Designing a minibinder against a Thalassobaculaceae response regulator

The target was a response regulator transcription factor from Thalassobaculaceae, and the sequence used may represent one domain of the protein.

Target sequence: MKEHPEKGGAFVIVAEDEHDLLVEVVSYLSDHGMTVRGVSDGPDFWLCFGEREPDIVVLDLGLGTEDGSNIAAAVRQRAPGVGIIMTTARSAVDDRIGGYEAGADIYLVKPVDLGELSAAIRALYRRHAETDASDNTQAPEWELDLLGWHLTGPDKRHISLTRAETQLLDCLTEAPGRPVSRFDIARHMGKSNQLASHRFVDQVVYRLRHKIETELDLEAPLGSAHNQGYFFARSVLRKS

The site considered here comprised two helical stretches of the target, Pro43 to Glu51 and Ser69 to Arg78, with the nearby loop residues Glu53 and Thr65 to Asp67. The binder was a 76-residue minibinder with two main helices.

Starting binder sequence: NLLKFNFSKKEKKEIRKKAKEIFKELDKPLSEEIKRLKKLAKENGDDEEVLKKLKKVKERQNELYFIYYDIMKAFR

A model of the two together, with the target as the first chain:
């Protein structure tokens, strides 16, 4: 499935009990090409979900009278093709038992960066569309030349990559949209699992993001998911 | 196997509408009780009896969600 204006993009249900935040999220995502339904509690979530199964759900962990993790578990069990993004408070991030039981695809820590949320939704939506065995032969938006160490944007302009930048992108583009931990990225680069290696990964991401934005004048297709790592947010053709 | 019968498009729509109405009526007291019990748990600390009741009501609500989803899926 391609992300195309005529199809309206992903259908997303956002469950958030704080009204002003819900309105802000729904408005932002709608303005960015998604069909979005906002709900403020579990009963309305299930009514909306039952009327039209979404591509992605965005669930507040502390959704009103219900535990968002129970909703996520139910969605995973009953509709395994639906992408699940959980949003959570900082205190809930420290609760390892709660965070591990839900089984969401991506966890985001409040306050949620709407650009990161949008990128996460697009990445999950693209991943699901590709697994539906669509024979749509759309050209990828980006191109990664692993042999020549070049990244080419959708406007056909490219940047040269360092070895580290190439290794990072090699790792992230194996499964676009799926977060890869700093641990796994460092391992791919042949680095030890030490704090210094994680800082190196962060530096490479920062520099590459800056290079893409400065040299290509495009939003970098590099997203982050708190406590889960980094992901490539756009379609990409890998050349070797 | 409750869905071996062929239902018309009109009949499926009516079943979904009635299911939605019933789900709302059954869920309302559960949601209110959860709200009440969460308030009591906050006011009385970690009262073990209140937490047990809260868990039980949440389990009942989850059962309702599963039934509702299954009905809506079956009569799409």
């Amino acid at each position: 499935m391609k992300e195309h204006p005529e199809k309206g993009g992903a259908f997303v249900i956002v469950a958030e009990d704080e009204h002003d935040l819900l309105v802000e999220v729904v408005s932002y995502l709608s303005d960015h090409g998604m069909t979005v339904r906002g709900v403020s509690d579990g009963p309305d979530f299930w009514l909306c979900f039952g009327e039209r199964e979404p591509d992605i759900v965005v669930l507040d962990l502390g959704l009103g009278t219900e535990d968002g993790s129970n909703i996520a578990a139910a969605v995973r069990q009953r509709a395994p093709g639906v992408g699940i993004i959980m949003t959570t408070a900082r205190s809930a991030v420290d609760d390892r038992i709660g965070g591990y039981e839900a089984g969401a695809d991506i966890y985001l820590v409040k306050p949620v960066d709407l650009g990161e949320l949008s990128a996460a939704i697009r990445a999950l939506y693209r991943r699901h569309a590709e697994t539906d065995a669509s024979d749509n032969t759309q050209a990828p938006e980006w191109e990664l030349d692993l042999l020549g160490w070049h990244l080419t944007g959708p406007d056909k302009r490219h940047i040269s990559l360092t070895r580290a930048e190439t290794q990072l992108l090699d790792c992230l583009t194996e499964a676009p949209g799926r977060p890869v931990s700093r641990f796994d990225i460092a391992r791919h680069m042949g680095k030890s699992n030490q704090l210094a290696s994680h800082r190196f990964v962060d530096q490479v991401v920062y520099r590459l993001r800056h290079k893409i934005e400065t040299e290509l004048d495009l939003e970098a297709p590099l997203g982050s998911a708190h406590n889960q790592g980094y992901f490539f947010a756009r379609s990409v053709l890998r050349k070797s | 196997n409750l869905l071996k019968f062929n239902f018309s498009k009109k009949e499926k729509k009516e079943i979904r509408k009635k299911a939605k109405e019933i789900f709302k009526e059954l869920d309302k007291p559960l949601s209110e009780e959860i709200k009440r019990l969460k308030k009591l748990a906050k006011e009385n600390g970690d009262d073990e009896e209140v937490l047990k009741k809260l868990k039980k009501v949440k389990e009942r609500q989850n059962e309702l969600y599963f039934i509702y989803y299954d009905i809506m899926k079956a009569f799409r």

All structures and binding effects described here were predicted by computer, and none was measured experimentally. Each design was built from, and compared with, the parent sequence, meaning the best binder up to that point. The starting binder could not be placed on the target with confidence.

Design 1. The binder received p.Ser31Trp and p.Lys38Asn in its first helix, and p.Tyr65Leu and p.Tyr69Asp in its second. None of the old residues had contacts that could be assigned. The combination scored below the parent sequence and was dropped. Its position on the target was also uncertain, so neither the decline nor the role of any one replacement could be explained.

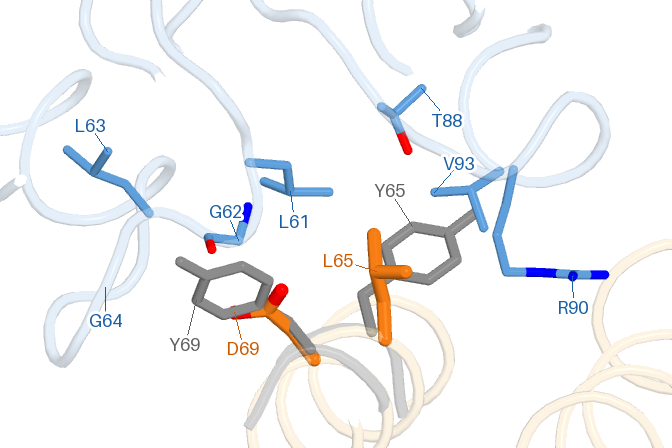
The replacements p.Tyr69Asp and p.Tyr65Leu, with the old binder laid onto the new pose, old side chains in gray, new ones in orange and target residues including Leu61, Leu63, Thr88 and Arg90 in blue. Throughout, dashed lines are the polar contacts of just the one model drawn; the description keeps to bonds found in a majority of the models.

Design 2. Four replacements were made in the binder's second helix: p.Asn62Lys, p.Tyr65Met, p.Phe66Ile and p.Tyr68Phe. Again, the old residues had no reliable contacts. This set was predicted to be advantageous and became the parent sequence. The binder now had a defined position, with its Lys62 against target Ala73, Met65 against Trp46, Asn70 and Ile71, Ile66 against Gln77 and Arg78, and Phe68 against Pro43 and Trp46. The new side chains probably formed a largely nonpolar face that fitted across both target helices, although no single replacement could be credited.

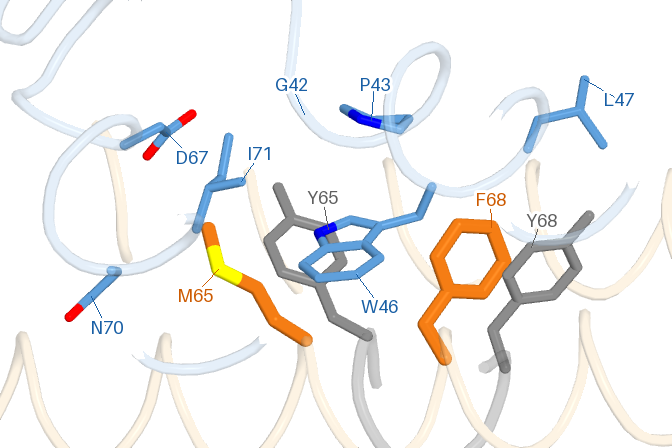
The replacements p.Tyr65Met and p.Tyr68Phe, with target residues including Pro43, Trp46, Asn70 and Ile71.

Design 3. The replacement p.Lys62Val altered a second-helix residue that rested on target Ala73. The result scored far below the parent sequence, and Lys62 stayed. The binder no longer had a dependable placement. Valine is short, branches close to the backbone and favors helices less than lysine does, so it may have failed to reach the target or unsettled this part of the helix.

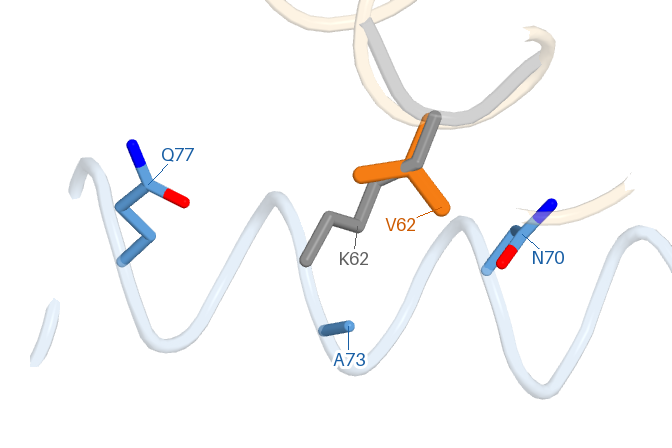
The replacement p.Lys62Val, laid onto the earlier design's pose, with target Asn70, Ala73 and Gln77.

Design 4. In the binder's first helix, p.Lys20Tyr replaced a lysine that touched target Pro43 and formed a salt bridge with Asp44. The tyrosine was predicted to be advantageous and was carried forward. It kept the contact with Pro43, added one with Leu47 and hydrogen-bonded to Asp44. Elsewhere, binder Phe68 lost touch with Pro43, and binder Arg76 with Glu51. A ring that covered nonpolar surface while retaining a polar link to the aspartate apparently outweighed these losses and that of the salt bridge.

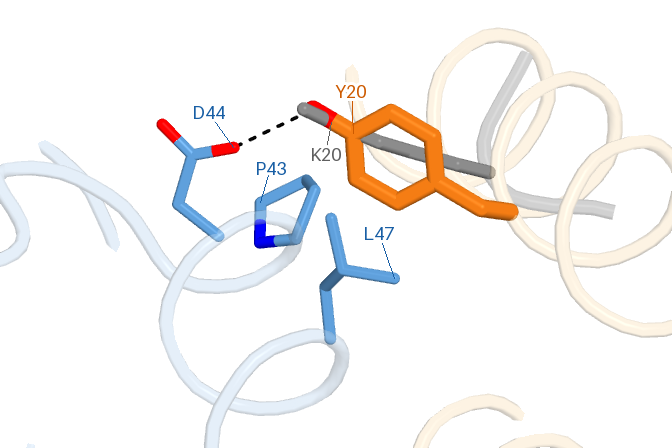
The replacement p.Lys20Tyr, with target Pro43, Asp44 and Leu47.

Design 5. Near the end of the binder's second helix, Met72 lay against target Leu47 and Gly50, and p.Met72Val was introduced there. The design scored far above the parent sequence and took its place. Val72 kept both contacts and also met Glu51. Binder Arg16 gained a salt bridge with Glu51, Lys58 came against Asn70 and Lys62 hydrogen-bonded to Gln77, while Ile66 lost contact with Ala74. Because glycine has no side chain, a compact residue opposite Gly50 may have let the helices settle together better, which would account for gains far from the replacement.

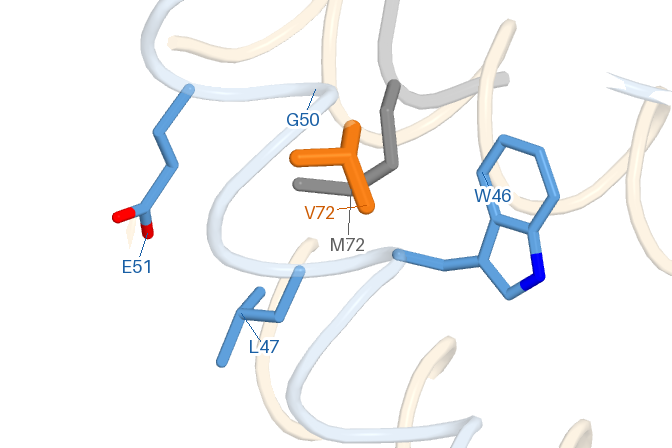
The replacement p.Met72Val, with target Trp46, Leu47, Gly50 and Glu51.

Design 6. The replacement p.Ser31Asn changed a first-helix serine that only grazed the target loop at Thr65 and Glu66. Asparagine was predicted to be advantageous here and entered the parent sequence. It packed against Glu66, with no hydrogen bond evident. Its slightly greater reach probably gave a steadier contact, and its neutral amide would not repel the acidic loop.

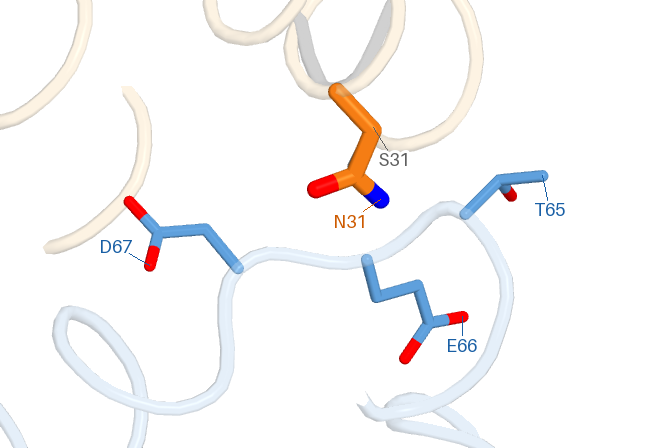
The replacement p.Ser31Asn, with target Thr65, Glu66 and Asp67.

Design 7. This design combined p.Arg16Glu, p.Phe23Ile and p.Asn31Glu in the first helix with p.Lys73Arg in the second. Binder Arg16 had paired with target Glu51, Phe23 had lain on Pro43 and Trp46, Asn31 had touched Glu66, and Lys73 had sat near the similarly charged Arg78. Together the replacements were predicted to be severely damaging, and all were discarded. No trustworthy model of the complex emerged. Placing two glutamates opposite target glutamates and removing an aromatic ring were plausible causes, but their effects could not be separated.

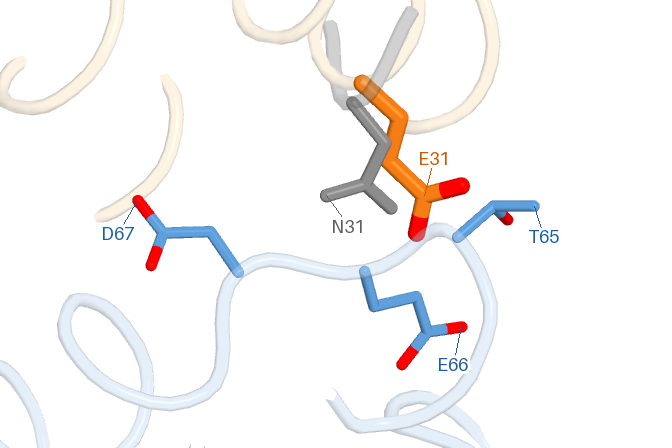
The replacement p.Asn31Glu, laid onto the earlier design's pose, with target Thr65, Glu66 and Asp67.

Design 8. The replacements were p.Glu32Leu in the first helix and p.Gln61Ser, p.Met65Gln and p.Val72Ile in the second. Binder Glu32 had no stable contact, Gln61 hydrogen-bonded to target Asn70, Met65 touched Trp46, Asn70, Ile71 and Ala74, and Val72 met Leu47, Gly50 and Glu51. The set scored below the parent sequence and was not kept. Leu32 made no stable contact either, while Ser61 and Ile72 preserved their predecessors' partners. Gln65 packed on and hydrogen-bonded to Trp46 but lost methionine's other contacts. A polar amide in this mostly nonpolar spot was a likely cause, though it was not tested alone.

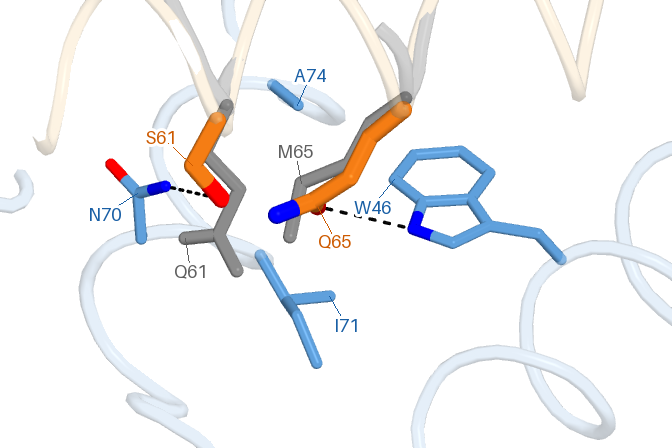
The replacements p.Met65Gln and p.Gln61Ser, with target Trp46, Asn70, Ile71 and Ala74.

Design 9. Binder Phe68, in the second helix, lay across target Trp46 and Leu47 before the replacement p.Phe68Leu. The change was predicted to be strongly damaging, so phenylalanine remained. Leu68 touched Trp46 but no longer reached Leu47. Hydrophobicity alone seemed insufficient, and a broad, flat ring was probably needed to span both residues.

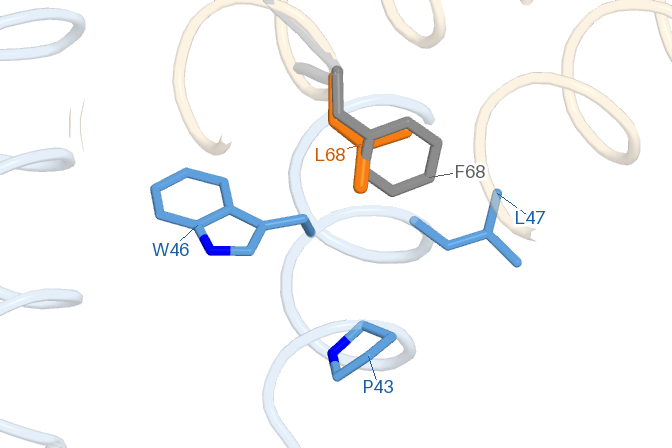
The replacement p.Phe68Leu, with target Pro43, Trp46 and Leu47.

Design 10. The replacement p.Lys62Tyr returned to the binder lysine that by now lay over target Ala73 and Ala74 and hydrogen-bonded to Gln77. Tyrosine scored far below the parent sequence and was set aside. It covered both alanines but lost the hydrogen bond. Binder Asn31 gained contact with Thr65 and Ile66 with Ala74, whereas Lys58 lost its packing on Asn70, Met65 on Ala74 and Ile66 on Gln77. The rigid ring may have shifted the helix, and with the valine result this suggested a need for a slender, flexible side chain.

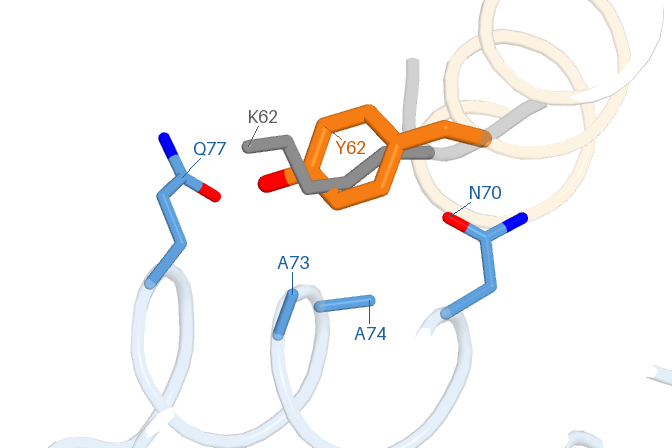
The replacement p.Lys62Tyr, with target Asn70, Ala73, Ala74 and Gln77.

Design 11. With p.Met65Ile, the binder exchanged the second-helix methionine that reached target Trp46, Asn70, Ile71 and Ala74. A strongly damaging effect was predicted, and the parent sequence stood. Ile65 touched only Trp46, and binder Asn31, Lys62 and Ile66 lost contact with Glu66, Ala73 and Gln77, respectively. Shorter and branched, isoleucine probably could not extend between the target helices as methionine did. Since glutamine had lost the same contacts at this position, both length and nonpolar character appeared to matter.

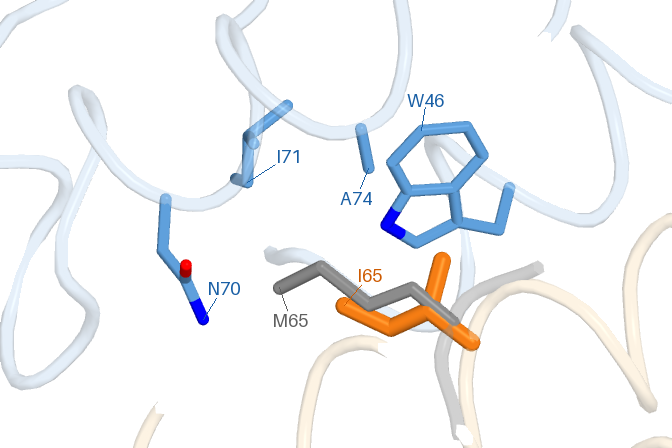
The replacement p.Met65Ile, with target Trp46, Asn70, Ile71 and Ala74.

Design 12. The replacement p.Lys62Gln removed the charge from the binder residue that contacted target Ala73, Ala74 and Gln77. It was predicted to be tolerated, scoring about level with the parent sequence, which was retained. Gln62 touched Asn70 and Ala74 and hydrogen-bonded to Asn70 instead of Gln77. The positive charge therefore seemed dispensable. Unlike valine and tyrosine, both lysine and glutamine offer a flexible chain with a polar tip that can find a nearby amide.

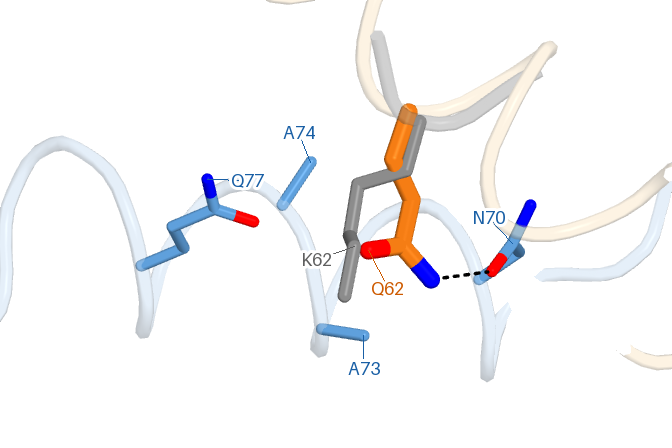
The replacement p.Lys62Gln, with target Asn70, Ala73, Ala74 and Gln77.

Design 13. In the second helix, p.Ile66Leu substituted an isomer for the residue lying against target Gln77 and Arg78. The score was essentially unchanged, and Ile66 stayed. Leu66 kept both partners and added Ala74, while binder Lys58 gained a hydrogen bond to Ser69. These additions brought no clear predicted benefit. Either aliphatic shape seemed able to cover the hydrocarbon portions of the two long target side chains.

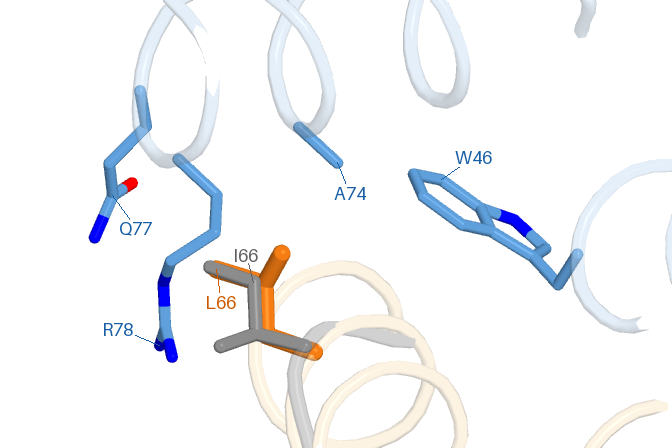
The replacement p.Ile66Leu, with target Trp46, Ala74, Gln77 and Arg78.

Design 14. The replacement p.Lys42Glu reversed the charge of a first-helix residue that had no lasting contact with the target. It was predicted to be neutral and was not adopted. Glu42 also found no steady partner, so the position was probably too far from the interface for its charge to matter much.

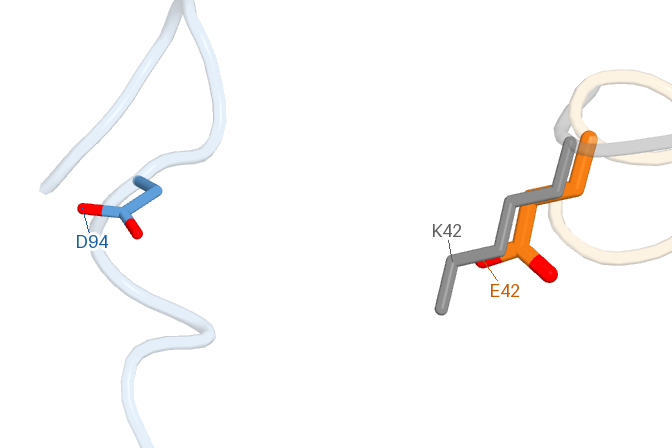
The replacement p.Lys42Glu, with target Asp94.

Design 15. At the binder's C-terminus, p.Arg76Ser shortened a loop residue that hydrogen-bonded to the backbone of target Gly50 and touched Glu51. The design scored much like the parent sequence, which remained in place. Ser76 kept the Glu51 contact without the hydrogen bond. A bond made by an exposed, probably mobile end of the chain may have contributed little.

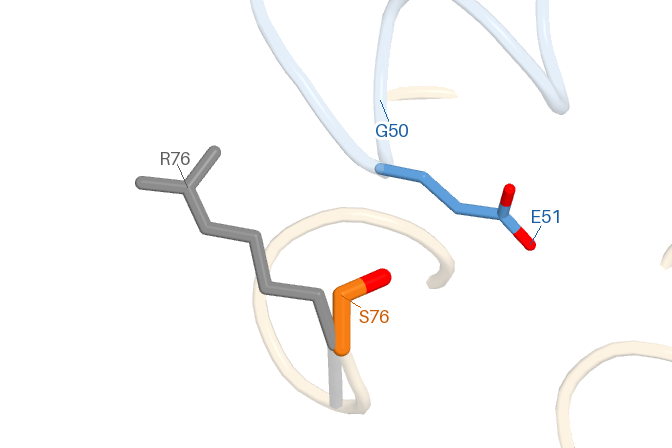
The replacement p.Arg76Ser, with target Gly50 and Glu51.

The best binder overall was design 6, which carried p.Lys20Tyr, p.Ser31Asn, p.Asn62Lys, p.Tyr65Met, p.Phe66Ile, p.Tyr68Phe and p.Met72Val. It scored far above the starting binder, and its interface was predicted with confidence.

Final binder sequence: NLLKFNFSKKEKKEIRKKAYEIFKELDKPLNEEIKRLKKLAKENGDDEEVLKKLKKVKERQKELMIIFYDIVKAFR

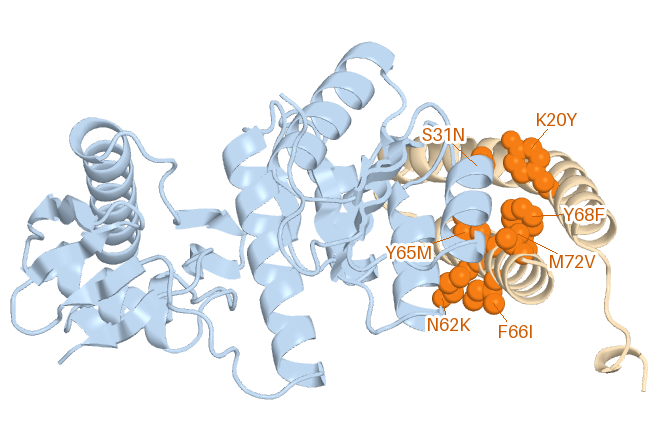
The whole final complex, with the target in pale blue, the binder in pale orange and the side chains that differ from the start as orange spheres.

The predictions favored a closely fitted nonpolar core around target Pro43, Trp46, Leu47 and Ile71. On the binder, this meant long, unbranched methionine at 65, an aromatic ring at 68, compact valine at 72 opposite Gly50, and tyrosine at 20 to combine packing with a hydrogen bond to Asp44. Binder Phe23 and Tyr69 also lay against Trp46, though neither was replaced alone. Position 62 suited flexible, polar lysine or glutamine, position 66 accepted isoleucine or leucine, and position 31 favored asparagine over serine.

Around this core, the model showed salt bridges from binder Arg16 to target Glu51, from Lys38 and Lys58 to Asp67, and from Asp70 to Arg78, and hydrogen bonds from Gln61 to Asn70 and from Tyr69 to Glu53. Their individual value was not established, nor was the cost of binder Asp27 and Lys73 sitting near the like charges of Glu66 and Arg78. Positions 42 and 76 tolerated the replacements tried. The predictions argued most clearly against valine or tyrosine at 62, isoleucine at 65 and leucine at 68, and, less certainly, against a polar residue at 65 or acidic residues facing target Glu51 and Glu66.